Single and paired replacements in a nanobody directed at a bacterial Sel1 repeat family protein

The target is a bacterial Sel1 repeat family protein: MAIMGEKPVSADILFQMGLDSASGRHGDTDLITAHKWFNIAALKGNKDAARYRKEISGEMSPTEIAEAQRSAREWLSTH

The starting nanobody, numbered sequentially along its chain, is: QVQLVESGGGLVQPGGSLRLSCAASGFTFSSKRVNWYRQVPGQGLEWVTSILPGPLKIYADSVKGRFTVSRDNPKSTVSLQMNSLKPEDTGVYYCMAWERKERNWSHWGQGTQVTVSS

Predicted complex (target, then binder):
Amino acid sequence: MAIMGEKPVSADILFQMGLDSASGRHGDTDLITAHKWFNIAALKGNKDAARYRKEISGEMSPTEIAEAQRSAREWLSTH
Amino acid sequence: QVQLVESGGGLVQPGGSLRLSCAASGFTFSSKRVNWYRQVPGQGLEWVTSILPGPLKIYADSVKGRFTVSRDNPKSTVSLQMNSLKPEDTGVYYCMAWERKERNWSHWGQGTQVTVSS
Repeated sequence: MAIMGEKPVSADILFQMGLDSASGRHGDTDLITAHKWFNIAALKGNKDAARYRKEISGEMSPTEIAEAQRSAREWLSTH
Repeated sequence: QVQLVESGGGLVQPGGSLRLSCAASGFTFSSKRVNWYRQVPGQGLEWVTSILPGPLKIYADSVKGRFTVSRDNPKSTVSLQMNSLKPEDTGVYYCMAWERKERNWSHWGQGTQVTVSS
């Protein structure tokens, strides 16, 4: 029966996680996390993620972008 | 003298459409995010949609496919096109402008009433 929890995280799930972090629904965002998820989602084949990553980068400092990139590399090395 | 003014609310029957407008003045509009919220009596504020500066759009699941947000930066307006309206869409709709990098900068409109009933 079902193998949920053992499947690789899909690019579309990662993209949705990025959207949730970027949405600002509570009047706040976590754009470092959003950028990280969009970057990984794009590498895994989500077709929209690179466009979203580029747009939120305009609201981020270079230091924040560097941290998001580092965090994405770290995630990829362990998943 | 920052102002946000919502308009376009009214009474419609289920399945109908309304178009709300949020007119902004007194600040640099093009760099701001705009959120729409609605408030149903007896419930807290519910996030409806966000439009980013550039202008990507993100919707709550409950309105996805029925509502469309757009912005006209030269006119400093955001519009919310609401189609296939349901009674559960009834509420006071607020626009809120904010900027991520300016921590205490956010401004709300006064709200516009939307009523969906037979």

None of these binders has been made or assayed; all structures and effects on binding are predictions.

The first candidate carries R103P in CDR3 and is predicted to diminish binding greatly. Binder Arg103 has no stable contact with the target, yet with proline the nanobody cannot be placed reliably. Lost contacts do not explain this; proline restricts the backbone and may distort the loop. The starting sequence remains the working design.

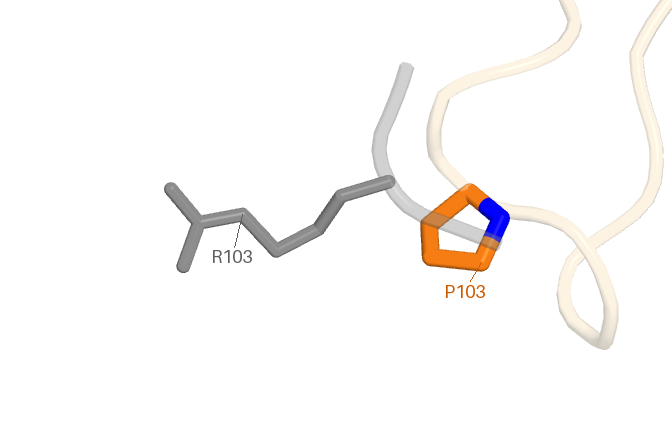
R103P, with the old side chain in gray and the new one in orange; target residues, blue in close-ups, are too distant to appear here. The close-ups each come from a single predicted structure, whose polar contacts are dashed; the text counts only contacts that most of the models share.

G54F in CDR2 is also predicted to diminish binding sharply. The backbone of binder Gly54 hydrogen-bonds to Glu55 on a target helix, whereas the phenylalanine candidate has no well-defined position on the target. The turn may need the flexibility of glycine or lack room for a ring. Gly54 stays.

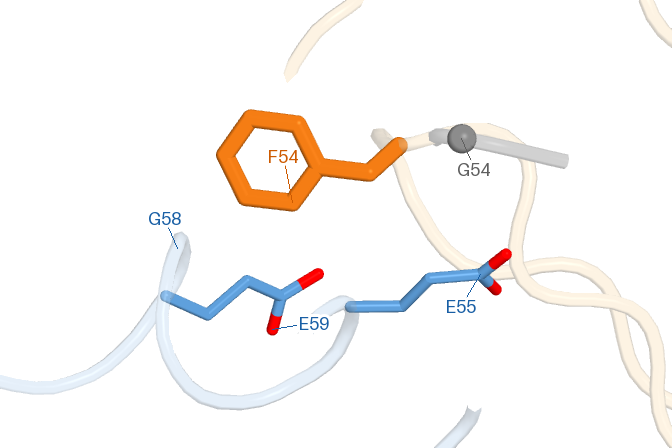
G54F beside target Glu55, Gly58 and Glu59.

Pairing R33K in CDR1 with L56S in CDR2 greatly diminishes predicted binding. Binder Arg33 hydrogen-bonds to the backbone of target Ala22 and lies against target Glu59, forming a salt bridge. Binder Leu56 rests on target Tyr52 and Glu55, with a backbone hydrogen bond to the latter. Shorter side chains may lose reach and packing, but the modelled complex is uncertain and neither replacement can be blamed alone. Both are dropped.

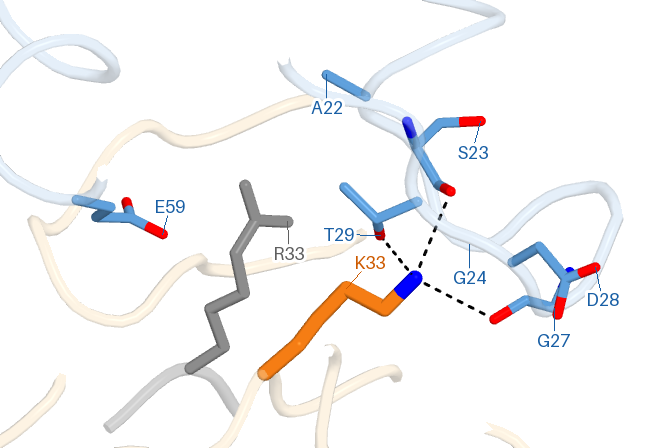
R33K among target residues including Ala22, Thr29 and Glu59.

The next candidate combines N35D in CDR1 with L52N in CDR2, and binding is predicted to diminish severely. In the working design, Asn35 hydrogen-bonds to the backbone of target Gly24, and Leu52 lies against target Glu55. No dependable arrangement emerges for the candidate, which is set aside. Aspartate lacks the amide hydrogens that asparagine can donate, and asparagine offers less nonpolar surface than leucine; either difference could matter.

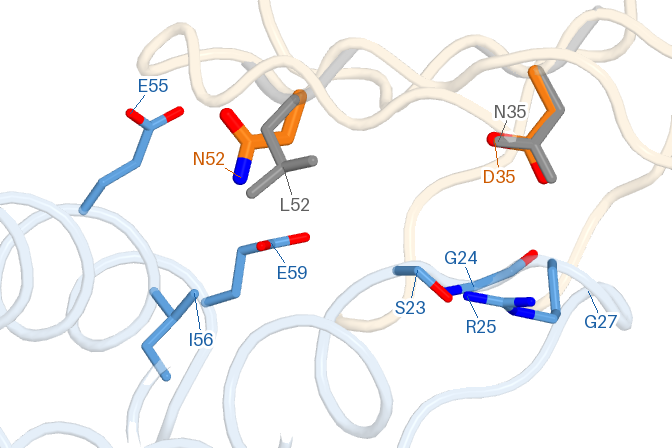
N35D and L52N overlaid on the earlier design's pose, near target Gly24, Glu55 and Glu59.

Together, P53G in CDR2 and K101I in CDR3 are predicted to diminish binding greatly. Binder Pro53 and Lys101 both touch target Glu59, and the lysine also reaches target Met60. The candidate's placement is too uncertain to assign new contacts. Glycine may loosen CDR2, or isoleucine may remove a useful charge near the glutamate. Neither is kept.

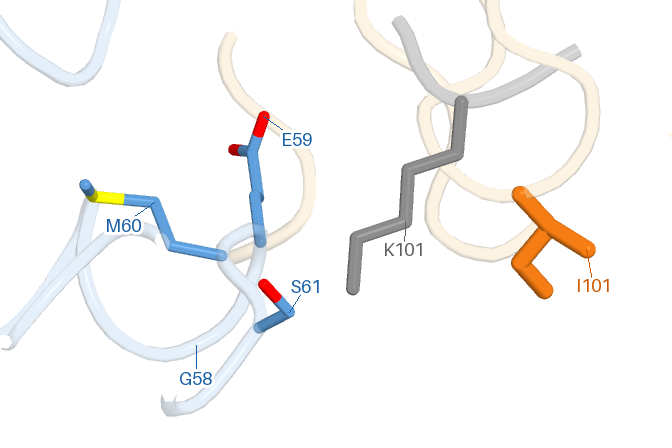
K101I beside target Gly58, Glu59, Met60 and Ser61.

S106R in CDR3 is predicted to boost binding. Binder Ser106 makes no lasting contact, while arginine lies against Gly27 in a target loop and hydrogen-bonds to its backbone. Glycine leaves the main chain accessible, and the longer side chain probably spans a gap that serine cannot. This candidate becomes the working design.

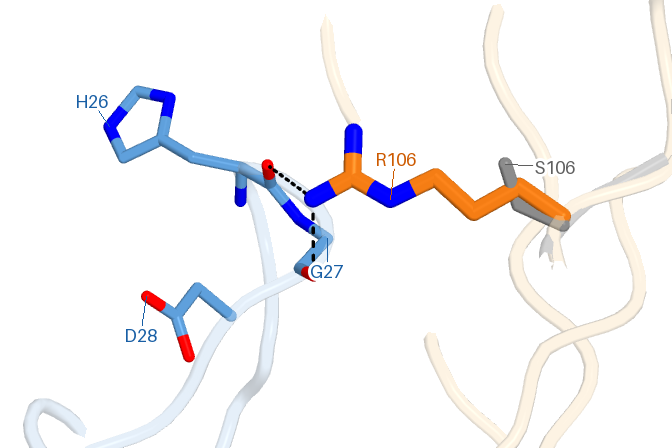
S106R with target His26, Gly27 and Asp28.

With P53R in CDR2, predicted binding diminishes steeply. Arginine touches target Glu59 as proline does, but gains no salt bridge, and binder Arg33 loses its hydrogen bond to target Ala22. The rigid proline may help position neighboring contacts, a role that an added positive charge would not fill. Pro53 is retained.

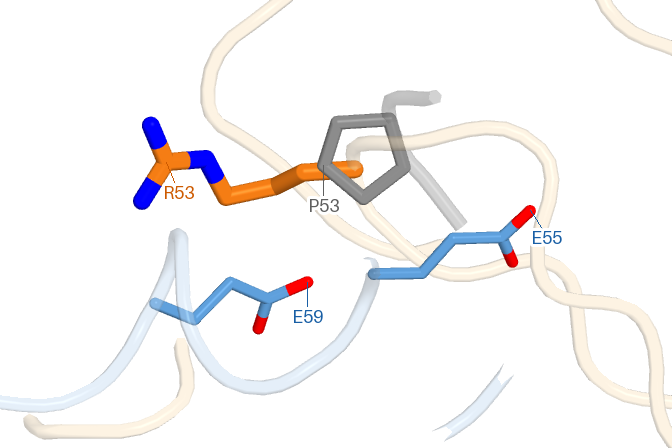
P53R with target Glu55 and Glu59.

The combination of K57T in CDR2 and R106K in CDR3 is predicted to boost binding. Binder Lys57 only grazes target Tyr52, whereas Thr57 hydrogen-bonds to it through the binder backbone. Lys106 preserves the packing and hydrogen bond that arginine makes with target Gly27. The added bond is a plausible source of the gain, although the replacements are not assessed separately. Both enter the working design.

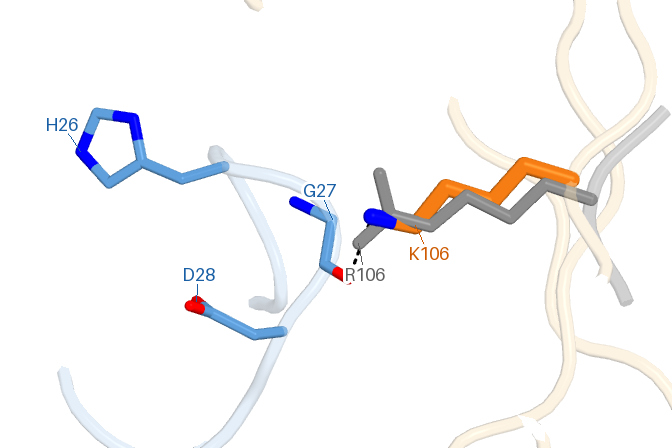
R106K with target His26, Gly27 and Asp28.

P55S, in CDR2, boosts predicted binding further. Proline and serine both make only glancing contact with target Glu55, so the contacts do not account for the gain. Serine may let the turn relax into a more favorable shape. The working design now carries Ser55, Thr57 and Lys106.

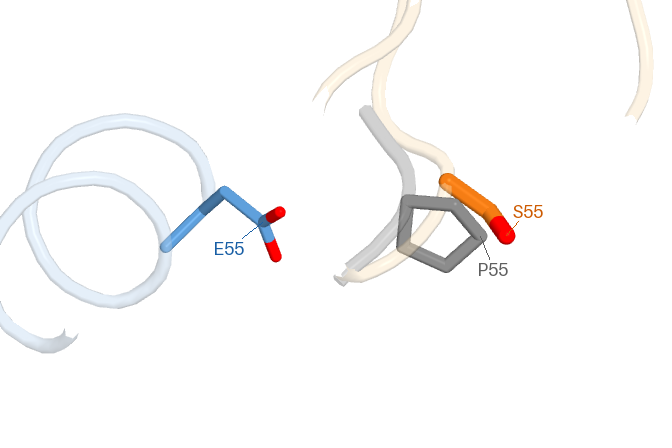
P55S next to target Glu55.

A candidate bearing L56Q in CDR2 and R100K in CDR3 is predicted to diminish binding greatly. In the working design, Leu56 now lies against target Arg51, Tyr52 and Glu55. Binder Arg100 touches target Leu31, hydrogen-bonds to the backbone of target Glu59 and forms a salt bridge with target Glu64. The candidate yields no trustworthy complex, perhaps because polar glutamine and shorter lysine weaken separate patches at once. It is not carried forward.

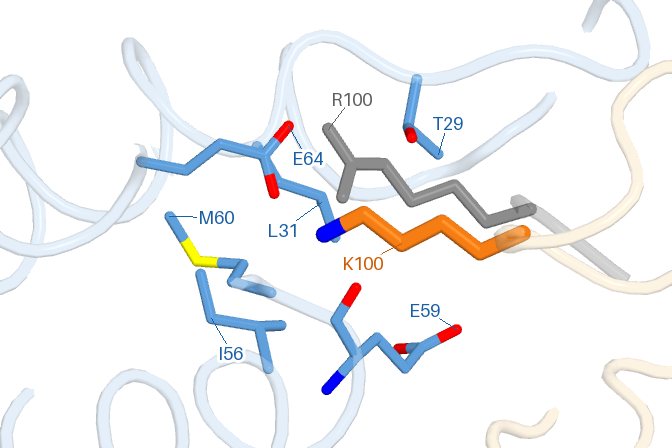
R100K overlaid on the earlier design's pose, near target Leu31, Glu59 and Glu64.

On its own, R100K is predicted to diminish binding, though less than the pair. Lysine merely brushes target Thr29, Leu31 and Glu59, losing the arginine's hydrogen bond and salt bridge. A new hydrogen bond from binder Lys101 to the backbone of target Gly58 does not compensate. The site appears to need the reach and broad guanidinium group of arginine, which stays. The comparison also suggests that L56Q adds to the pair's larger loss.

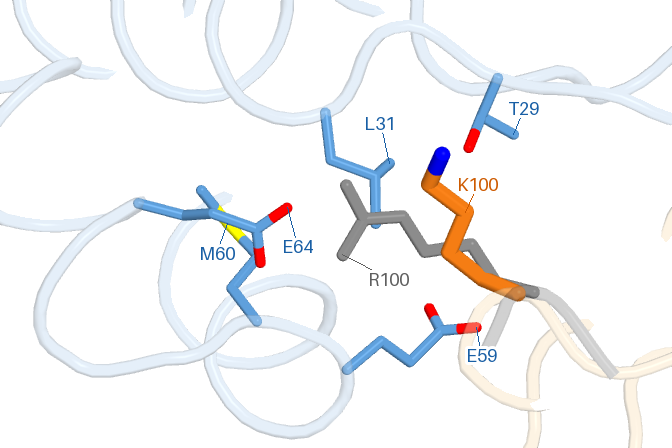
R100K with target Thr29, Leu31, Glu59 and Glu64.

Predicted binding also diminishes with R33L in CDR1. Leucine makes a backbone hydrogen bond to target Glu59 but gives up the salt bridge there and the bond to target Ala22. Binder Lys32, Trp47 and Leu52 gain packing, while binder Asn35, Tyr37 and Ser50 lose their hydrogen bonds to the target backbone at Gly24, Arg25 and Ser23, respectively. Arg33 thus seems to help align the nanobody with this stretch of the target, and it is kept.

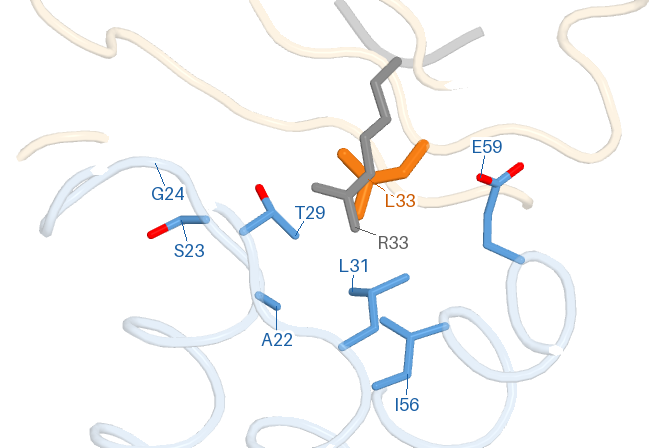
R33L with target Ala22, Ser23, Gly24 and Glu59.

L52I in CDR2 is predicted to diminish binding. Isoleucine still lies against target Glu55, but binder Gly54 loses its hydrogen bond to that residue and binder Leu56 loses contact with target Arg51. Branching closer to the backbone may shift the loop, even though size and hydrophobicity are conserved. Leu52 remains.

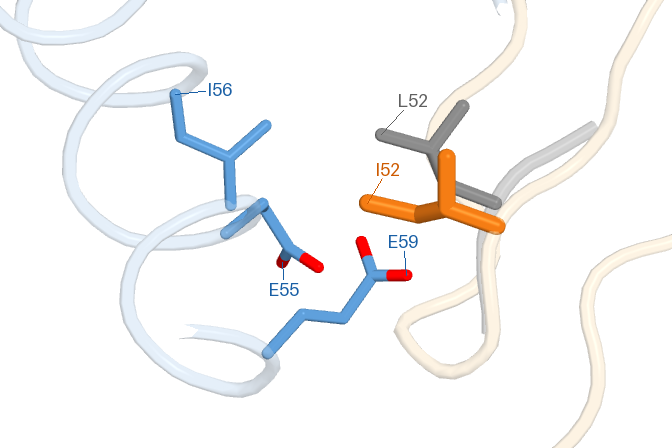
L52I beside target Glu55, Ile56 and Glu59.

In the same loop, L56M leaves predicted binding essentially unchanged. Methionine keeps the packing against target Tyr52 and Glu55, though not against target Arg51. A nonpolar side chain of similar size apparently covers this helix surface well enough. With no clear gain, the working design keeps Leu56.

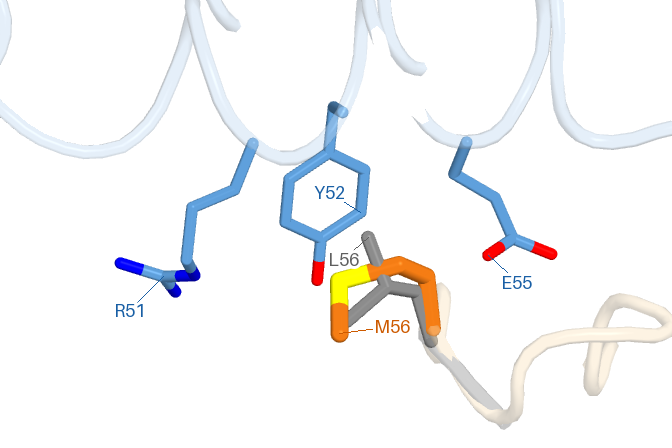
L56M beside target Arg51, Tyr52 and Glu55.

The CDR2 replacement S50N is expected to diminish binding. Binder Ser50 hydrogen-bonds to the backbone of target Ser23, whereas asparagine only rests against that residue. Binder Arg33 also loses its packing against target Glu59. The small hydroxyl probably fits a spacing that the larger amide cannot, and serine is retained.

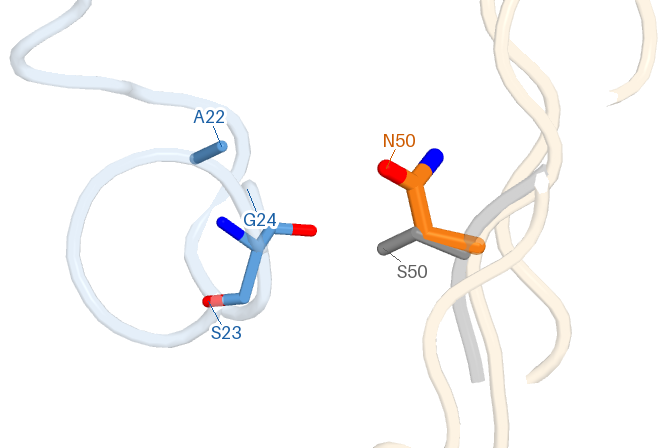
S50N with target Ala22, Ser23 and Gly24.

When R33K in CDR1 accompanies S55V in CDR2, binding is predicted to diminish greatly. Lysine keeps the packing and salt bridge with target Glu59 but lacks the hydrogen bond to target Ala22. Valine loses the serine's faint contact with target Glu55, and binder Pro53 no longer rests on target Glu59. Preserving the salt bridge is not enough here, although valine may share responsibility by straining the turn. Neither replacement is adopted.

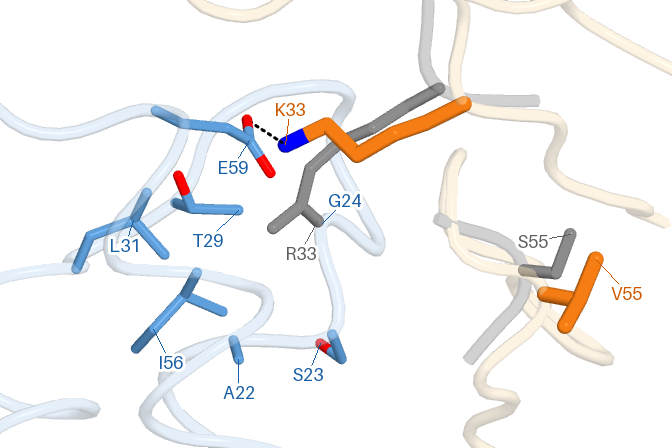
R33K and S55V, with target residues including Ala22, Ile56 and Glu59.

E102D in CDR3 has no appreciable effect on predicted binding. Neither glutamate nor aspartate engages the target consistently, so shortening the side chain while keeping its charge probably disturbs little. The working design keeps Glu102.

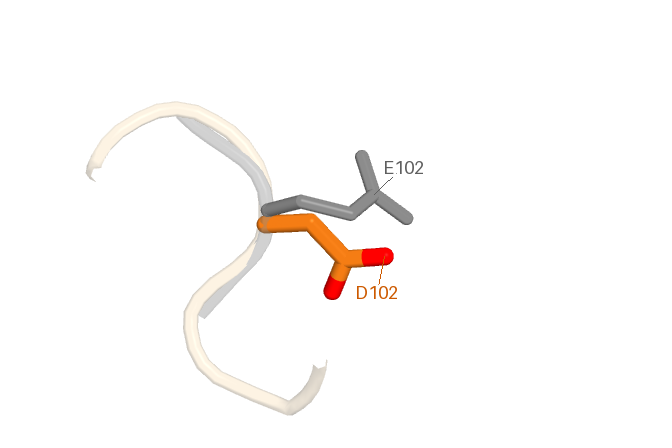
E102D, with no target residue near enough to be drawn.

R100L in CDR3 is predicted to diminish binding. Leucine lies against target Thr29, Leu31 and Glu59, but its side chain can form neither the hydrogen bond to the Glu59 backbone nor the salt bridge with target Glu64. Taken with the lysine result, this suggests that neither packing nor charge alone substitutes for arginine, which stays.

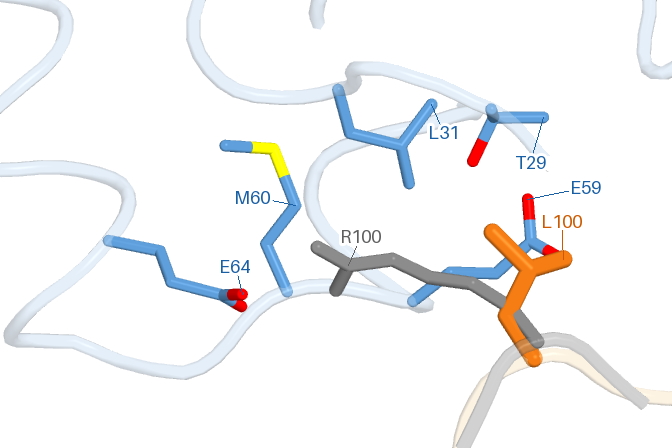
R100L with target Thr29, Leu31, Glu59 and Glu64.

With R33W in CDR1, binding is predicted to diminish sharply. Tryptophan settles against target Thr29 and Leu31, and the arginine's interactions with target Ala22 and Glu59 disappear. A bulky, neutral ring seems poorly suited to linking a backbone group with a carboxylate. Arg33 is retained.

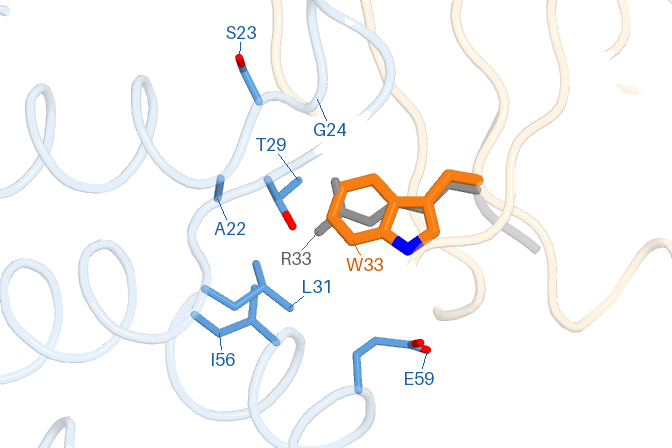
R33W with target Ala22, Thr29, Leu31 and Glu59.

The best design overall carries P55S, K57T and S106K, which together are predicted to boost binding greatly over the starting nanobody, with a confidently modelled interface: QVQLVESGGGLVQPGGSLRLSCAASGFTFSSKRVNWYRQVPGQGLEWVTSILPGSLTIYADSVKGRFTVSRDNPKSTVSLQMNSLKPEDTGVYYCMAWERKERNWKHWGQGTQVTVSS

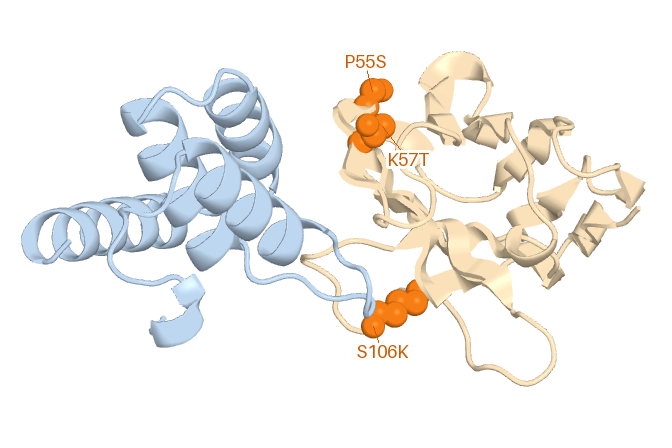
The whole final complex, with the target in pale blue, the binder in pale orange and the side chains changed by P55S, K57T and S106K as orange spheres.

Against this target, the predictions favor a binder that hydrogen-bonds to the backbone between target Ala22 and Gly27 while pairing with target Glu59 and Glu64. Arginine is preferred at binder positions 33 and 100, where it combines a salt bridge with a bond to the target backbone. Binder Asn35, Tyr37 and the small Ser50 supply further hydrogen bonds, and a long, positive side chain at position 106 extends them to target Gly27. Binder Trp47, Ile58 and Trp98 provide packing around this region, although no candidate varies them.

Along the target helix bearing Tyr52 and Glu55, the predictions favor binder Leu52, Pro53, Gly54 and Ser55, followed by leucine or methionine at 56; Thr57 is supported only in combination with Lys106. They argue against proline at binder position 103, bulky residues at 53 or 54, isoleucine at 52, asparagine at 50, and exchanging the arginine at 33 or 100 for a side chain that offers only packing or only charge.